Mutations in a minibinder against flagellar assembly protein FliH

The target is FliH from a Verrucomicrobiales bacterium, possibly a single domain of it: MVQAIDNIVTEAPLRGIRLAIGPAEALLPEESAGPTHEEQLVEQETAGHQRGRDEAAAEYEPQLAALRVELEQAKTEGANQQLQAIEETVQAQLAARLNELEAELIEFSTEAAIRLVHGLPISTGVIEAAIRETLEHCEQDAEVSVHLHPEDLKMLKSHQSELLKDSPHQRRVRYLEGKDVSRGGCLVETRCGVIDGRRETRAALLREAVSA

The starting design is a 94-residue minibinder: GSSEEAVKLLIEFSNLLIEMLESLEKDDEDDEEDEEDKKEELKLFADFASQIDDTGENDPSVSPRFKRFLEALIRFFRVFGKDDNGDFFELEDQ

Computed backbone of the complex, before any changes:
Amino acid sequence: MVQAIDNIVTEAPLRGIRLAIGPAEALLPEESAGPTHEEQLVEQETAGHQRGRDEAAAEYEPQLAALRVELEQAKTEGANQQLQAIEETVQAQLAARLNELEAELIEFSTEAAIRLVHGLPISTGVIEAAIRETLEHCEQDAEVSVHLHPEDLKMLKSHQSELLKDSPHQRRVRYLEGKDVSRGGCLVETRCGVIDGRRETRAALLREAVSA
Amino acid sequence: GSSEEAVKLLIEFSNLLIEMLESLEKDDEDDEEDEEDKKEELKLFADFASQIDDTGENDPSVSPRFKRFLEALIRFFRVFGKDDNGDFFELEDQ
């Protein structure tokens, strides 16, 4: 799993350690030499003593071998779990850093785009697009008033914009000079209120769309 | 992964914006070769953003924040990227 620092200490060594401590039997390590006439008794005693050692060794050696195998397997599993946890930690840190970098780049790109647009000359196409986009939010109104900067209105008239032409089958749009409307934007007055299509508002909407 | 791709695109877009801002501050004749490269990169970014906008198909690997940014940016440039002919924002035509 991801972080195994606490688990490494508690899971693997506790079972192994307890098993190794508990089952030690004391074999008869006392081997004593007997004198003379008792040498035959000592030989029988020595043989029994050696037989006891051989039987204990035969019993414990497979157990020790099995424990050594278990220990090696536990060491291997522990190392694999550590490597897996390290890999997962590195992947999570990389993802977090990329996410932070993405957010910083989005913020930078947003401000750069706004600055670029505000440094461009205001074309008739920008003025027309601003009006059209804002009017989409009031499609149901039969009559609206569009407030523009005086120079923008002058540009529309000079270019004989199609927006200024009345059509008997379209809603009526009145174009007025607005004192609170800077170049490149508009305010649209409807029966129900005012729709804000100013440049500053569009920049704020872009900033809001990218806010976390 | 997909965040890495998003970051690469954002770096390219940011560099393009910086070059365009620097071009606006200079009042000199330009390097036409540089302008073609800028237009090509911006077109690639716009095509990527348009794929997300047009299909309504969301790649789940694209973060919601990056998707919101692209949608908002496209809407922003649809207004402010127009020239006197009403054409969409193009580096080549201006």

The site follows a target helix through Leu105, Phe108, Ser109 and Leu116, and takes in the region around Val126 and another helix bearing Arg202 and Leu206. The binder meets it with its first and third helices and nearby loops. Below, every residue numbered above 94 belongs to the target. Each design is made from the incumbent, the best design so far. All structures and binding effects here are inferred by computation rather than observed.

If I introduce Phe13→Leu, does binding go down? No, it is predicted to go up. In the binder's first helix, Phe13 rests against target Ser109, which the leucine only grazes. Elsewhere, binder Ser3 gains contact with target Leu98 and a hydrogen bond to Glu102, and binder Ala6 also meets Glu102. A smaller, still hydrophobic side chain may let the helix settle better. This design becomes the incumbent.

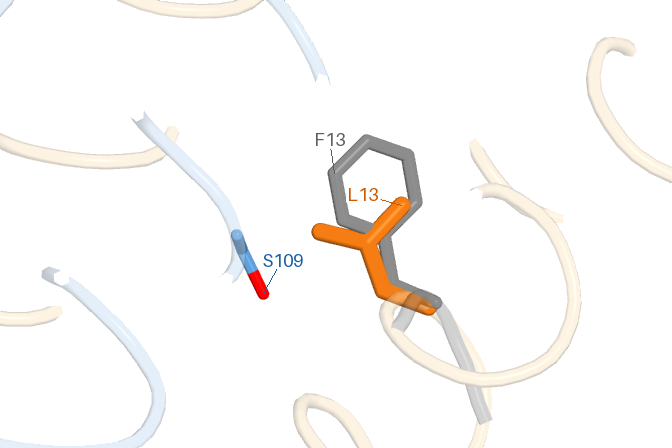
Phe13→Leu is shown with the old side chain in gray, the new one in orange and target Ser109 in blue. Each close-up shows one of several predicted models, with close polar atoms joined by dashes; the description keeps to bonds found in a majority of the models.

Does Leu21→Phe together with Lys82→Gly hurt binding? Yes, it hurts predicted binding. In the first helix, Phe21 touches the same target residues as leucine: Ala112, Arg115 and Leu116. In the loop after the third helix, glycine gives up Lys82's backbone hydrogen bond to target Ser123 and its contacts with Gly125, Val126 and Ala129. Either the bulkier ring or the detached loop position could be responsible, and the incumbent stays.

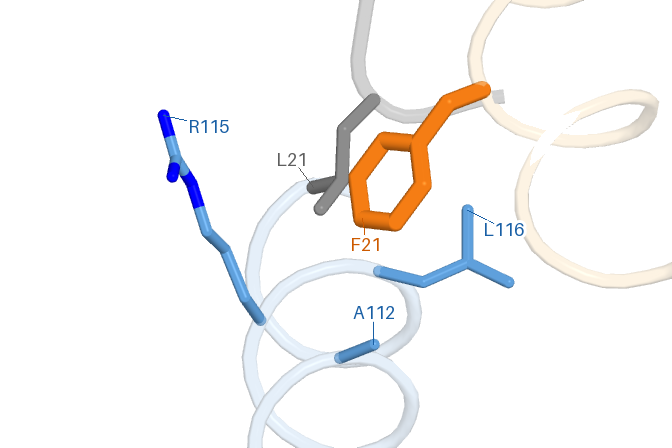
Leu21→Phe is shown beside target Ala112, Arg115 and Leu116.

After Asp30→Asn and Arg75→Lys, does the binder hold the target more or less avidly? Apparently neither; modelled binding looks unchanged. Binder position 30 lies in a loop and position 75 in the third helix, and neither has a lasting contact with the target before or after, which probably explains the indifference. Neither mutation is kept.

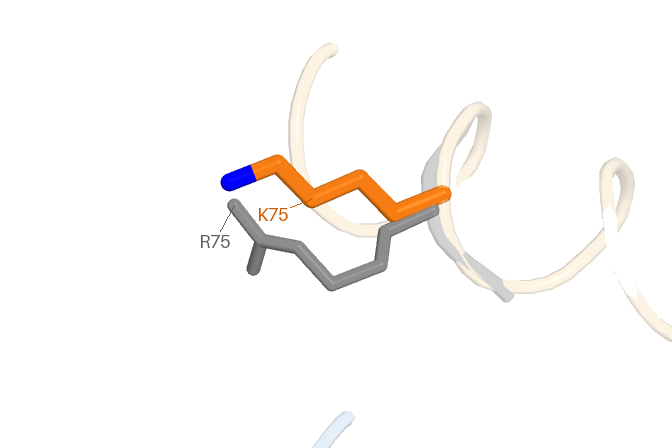
Arg75→Lys is shown, with no target residue near enough to draw.

Does Leu13→Ser make this a better or a worse binder? A far worse one, by prediction. Leucine's light touch on target Ser109 disappears, as does the hydrogen bond from binder Ser3 to target Glu102. These losses seem small for so large a drop. Serine is polar and a poorer helix former, so it may unsettle the first helix or its packing within the binder. Leu13 stays, having outdone both a larger ring and a small polar group.

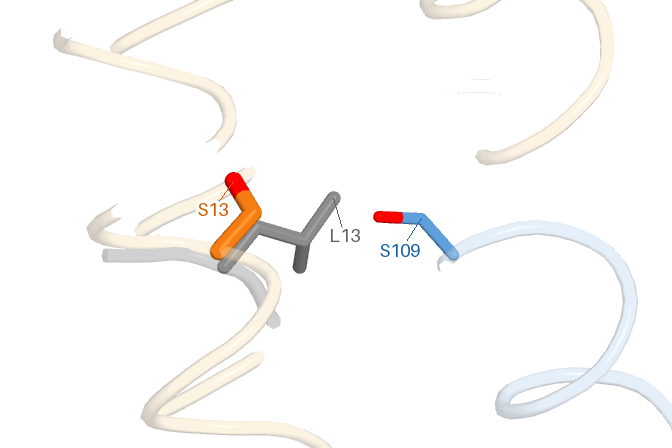
Leu13→Ser is shown beside target Ser109.

Is the Arg65→Lys variant worse at binding than the incumbent? No, they are predicted to be comparable. From the binder's third helix, arginine hydrogen-bonds to target Asn99, forms a salt bridge with Glu102 and lies against Ala103 and Ile106. Lysine retains only the Ile106 contact. Polar bonds compete with water, so those of arginine may be worth less than they appear. The incumbent keeps Arg65.

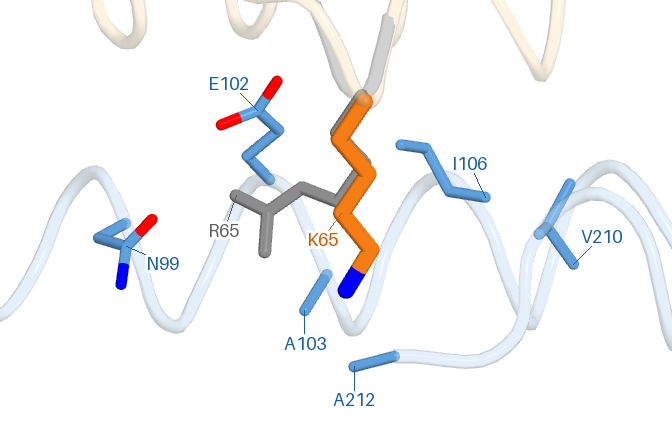
Arg65→Lys is shown with target Asn99, Glu102, Ala103, Ile106, Val210 and Ala212.

If I introduce Lys82→Gly alone, does binding go down? No, it holds steady in the model. This binder loop position again lets go of target Ser123, Gly125, Val126 and Ala129, while binder Lys38 picks up target Leu120. Since glycine is tolerated by itself, the earlier drop points to Leu21→Phe, alone or in combination, perhaps because the ring fits poorly against the target helix. Glycine is not adopted.

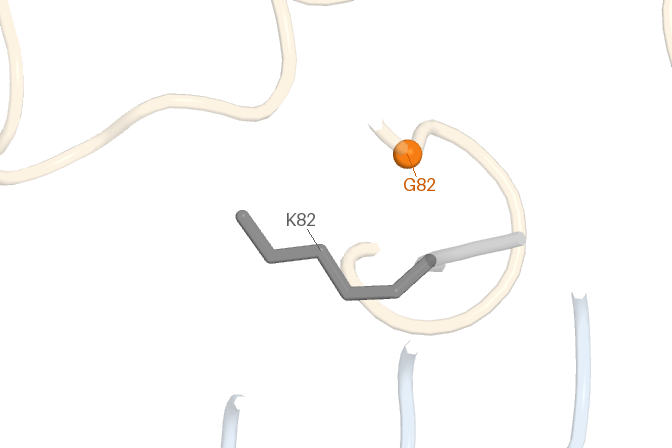
Lys82→Gly is shown with the old binder laid onto the new pose and no target residue near enough to draw.

With Asp30→Asn and Gly81→Leu, is the target bound more or less avidly? Neither, it seems; computed binding is about the same. Loop position 30 and third-helix position 81 both remain without a stable target contact. Nearby, binder Phe80 trades target Arg199 and Arg202 for Leu120, and binder Arg78 gains a salt bridge with target Glu136. These shifts may offset one another, and the incumbent stands.

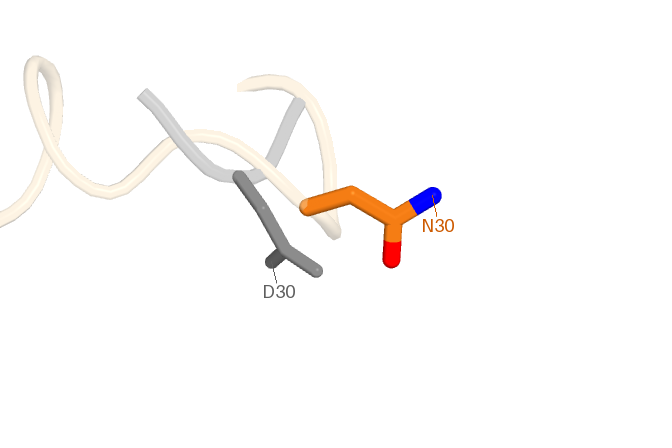
Asp30→Asn is shown with the old binder overlaid on the new pose and no target residue within drawing range.

Would you expect Phe69→Tyr to give a better or a worse binder? Neither; predicted binding stays comparable. This third-helix ring keeps its contacts with target Ile106 and Val210, and tyrosine adds hydrogen bonds to Ser109 and Thr110. Meanwhile, binder Ser14 loses its own bond to Ser109. The new bonds may only repay that loss and the cost of taking a hydroxyl out of water. Phe69 remains.

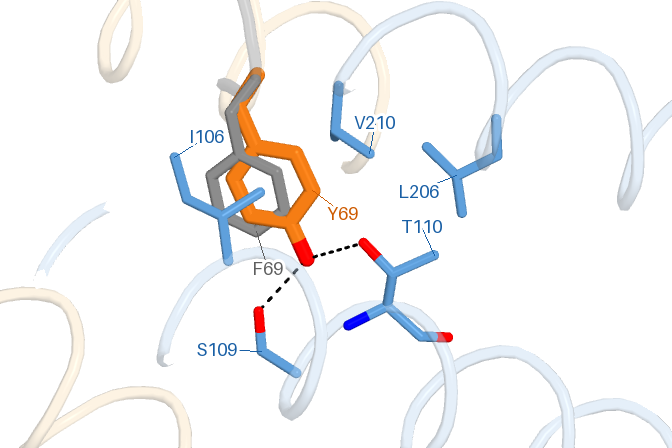
Phe69→Tyr is shown among target Ile106, Ser109, Thr110, Leu206 and Val210.

Does the design combining Arg65→Lys and Lys82→Gly bind worse than the incumbent? No, the two are comparable in the model. As in the separate designs, binder Lys65 reaches only target Ile106, and Gly82 leaves the surface around Val126. Giving up both sets of contacts at once has little apparent cost, which suggests that the grip depends mainly on other positions. Neither mutation is carried forward.

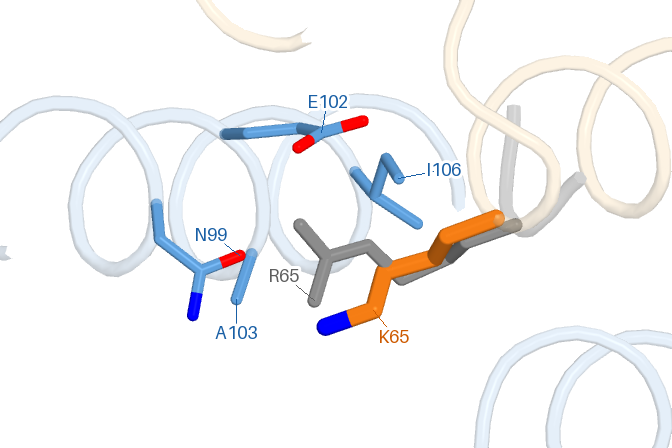
Arg65→Lys is shown beside target Asn99, Glu102, Ala103 and Ile106.

If I introduce Leu17→Pro and Phe80→Trp, does binding go down? Yes, predicted binding drops steeply. Binder Leu17 spans target Ser109, Ala112 and Ala113, whereas proline reaches only Ala112. In the third helix, Trp80 keeps phenylalanine's contacts with target Val117, Val126 and Arg199 but loses Arg202. Proline lacks the backbone hydrogen that a helix needs and may distort the first helix, where Ser3 and Ser14 lose hydrogen bonds to the target. The larger tryptophan could also contribute, and both mutations are discarded.

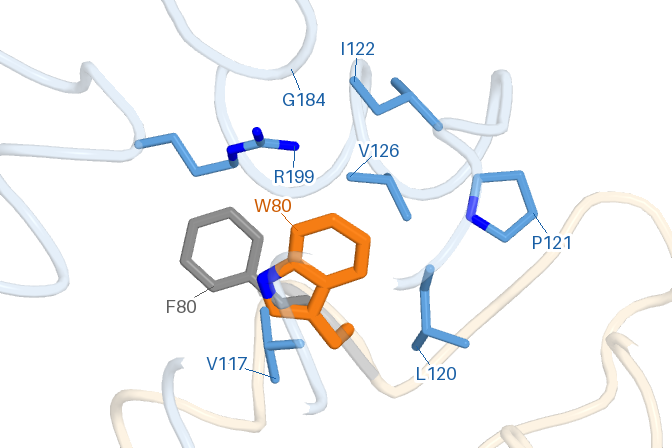
Phe80→Trp is shown with target residues including Val117, Leu120, Val126 and Arg199.

Does pairing Leu17→Phe with Phe76→Asp hurt binding? Yes, it is predicted to hurt badly. Binder Phe17 keeps leucine's partners and adds target Leu116. In the third helix, Phe76 nestles among target Ala113, Ile114, Val117, Arg202, Ala203 and Leu206, while aspartate merely brushes Arg202 and Leu206. A short, charged side chain in this largely hydrophobic pocket is the likelier culprit, although the design does not separate the two mutations. The incumbent is retained.

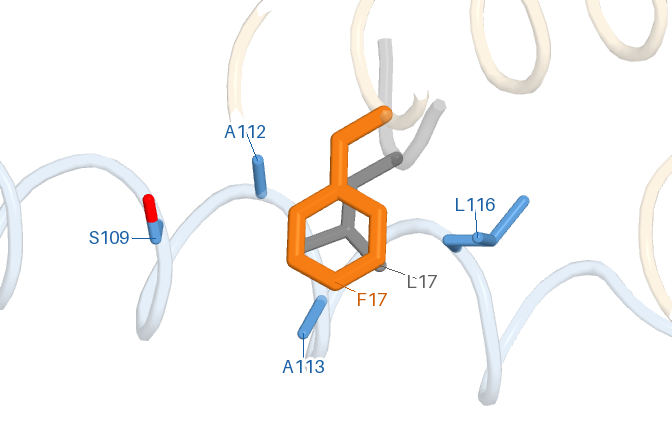
Leu17→Phe is shown with target Ser109, Ala112, Ala113 and Leu116, the old binder laid onto the new pose.

After Leu21→Val and Leu73→Phe, does the binder bind more or less avidly? Apparently neither; expected binding is much the same. Binder Val21 loses target Ala112 but keeps Arg115 and Leu116. In the third helix, Leu73 skims target Ala113 and Leu206, while phenylalanine sits more firmly against Ala113. Position 21 may tolerate shrinking better than growing, though the two mutations could also be compensating for each other. Neither is kept.

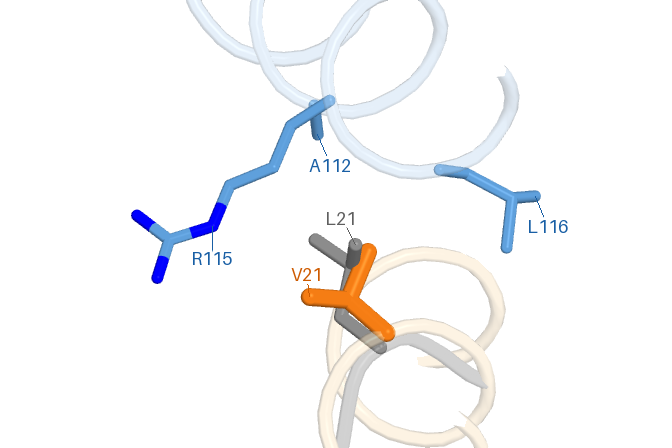
Leu21→Val is shown beside target Ala112, Arg115 and Leu116.

Do Arg65→Ser and Phe76→Tyr turn this into a better or a worse binder? Neither; it is computed to be comparable. Binder Ser65 has only faint contact with target Glu102 and Ile106, again suggesting that arginine's bonds are dispensable. Binder Tyr76 loses target Ala113 and Ala203 but holds Ile114, Val117, Arg202 and Leu206. Unlike aspartate, it preserves an aromatic ring, which may be what this pocket needs. The incumbent is unchanged.

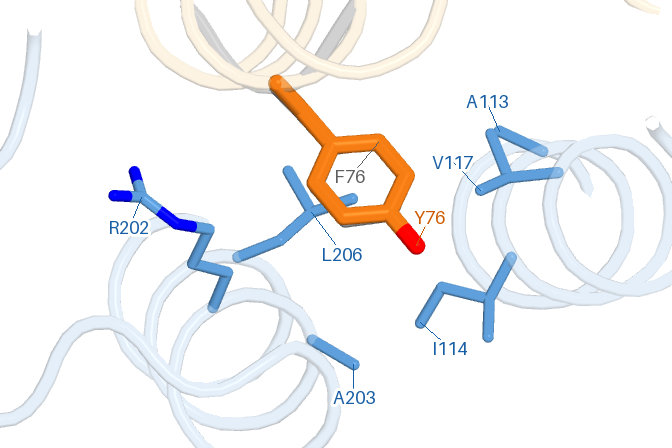
Phe76→Tyr is shown among target Ala113, Ile114, Val117, Arg202, Ala203 and Leu206.

Is the Asp83→Asn variant worse at binding than the incumbent? No, their predicted binding is similar. Both side chains at this binder loop position make only glancing contact with target Ser123 and Gly125. Neither partner is charged, so removing the negative charge plausibly matters little. Asp83 stays.

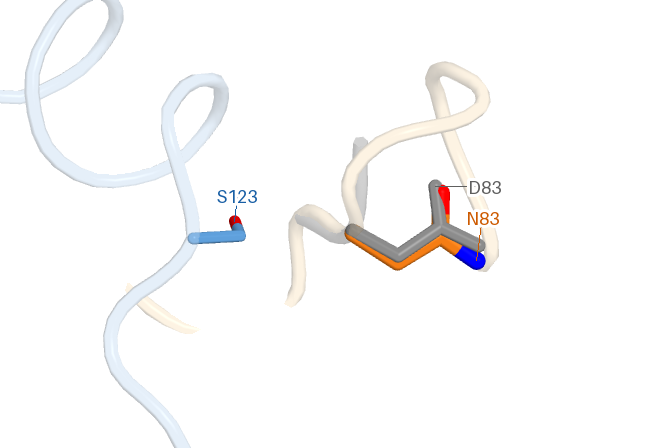
Asp83→Asn is shown beside target Ser123.

If I introduce Ala6→Tyr and Ser14→Lys, does binding go down? No, it goes up in the prediction. Both sit in the binder's first helix. Where alanine simply touches target Glu102, Tyr6 hydrogen-bonds to it and leans on Leu98. Lys14 gives up serine's hydrogen bond to target Ser109, keeps Phe108, and adds contact with Leu105 and a salt bridge to Glu104. Each longer side chain seems suited to a hydrophobic surface edged with glutamates, but neither can be credited alone. This design becomes the incumbent.

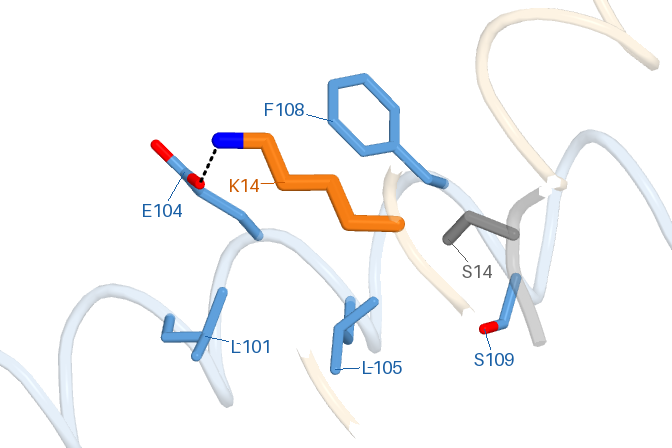
Ser14→Lys is shown with target Leu101, Glu104, Leu105, Phe108 and Ser109.

The best design overall carries Ala6→Tyr, Phe13→Leu and Ser14→Lys, and is predicted to bind far better than the start, through a confidently modelled interface: GSSEEYVKLLIELKNLLIEMLESLEKDDEDDEEDEEDKKEELKLFADFASQIDDTGENDPSVSPRFKRFLEALIRFFRVFGKDDNGDFFELEDQ

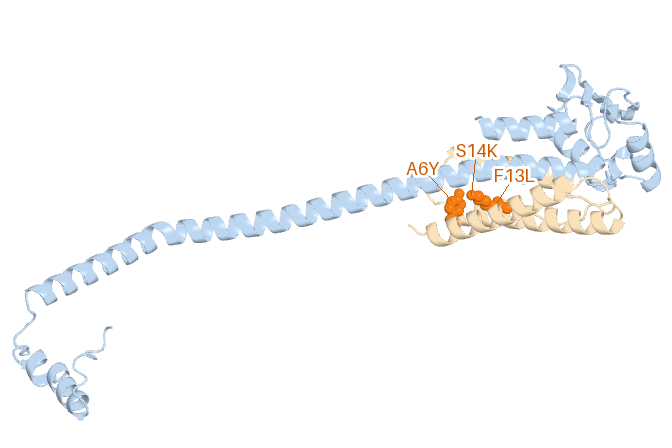
The whole final complex is shown with the target in pale blue, the binder in pale orange and the side chains that differ from the start as orange spheres.

The predictions favor a binder that lays hydrophobic helical faces along this target. In the binder's first helix, Leu10, Leu13, Leu17, Met20, Leu21 and Leu24 follow the target from Leu101 to Leu116, with support from Lys38, Leu42 and Phe45 of the second helix. In the third, Phe66, Phe69, Phe76 and Phe80 cover target Ile106, Val117, Val126 and Leu206. Leucine is the favored residue of those tried at position 13, and either phenylalanine or tyrosine appears acceptable at 69 and 76. Tyr6 and Lys14 are favored as a pair, combining nonpolar contact with bonds to target Glu102 and Glu104.

Predicted binding is largely indifferent to the mutations tried at binder positions 30, 65, 75, 81, 82 and 83, even where hydrogen bonds are lost. The predictions argue strongly against serine at 13. On the less direct evidence of paired mutations, they also argue against proline at 17, a bulky ring at 21 and a negative charge in the pocket that position 76 fills.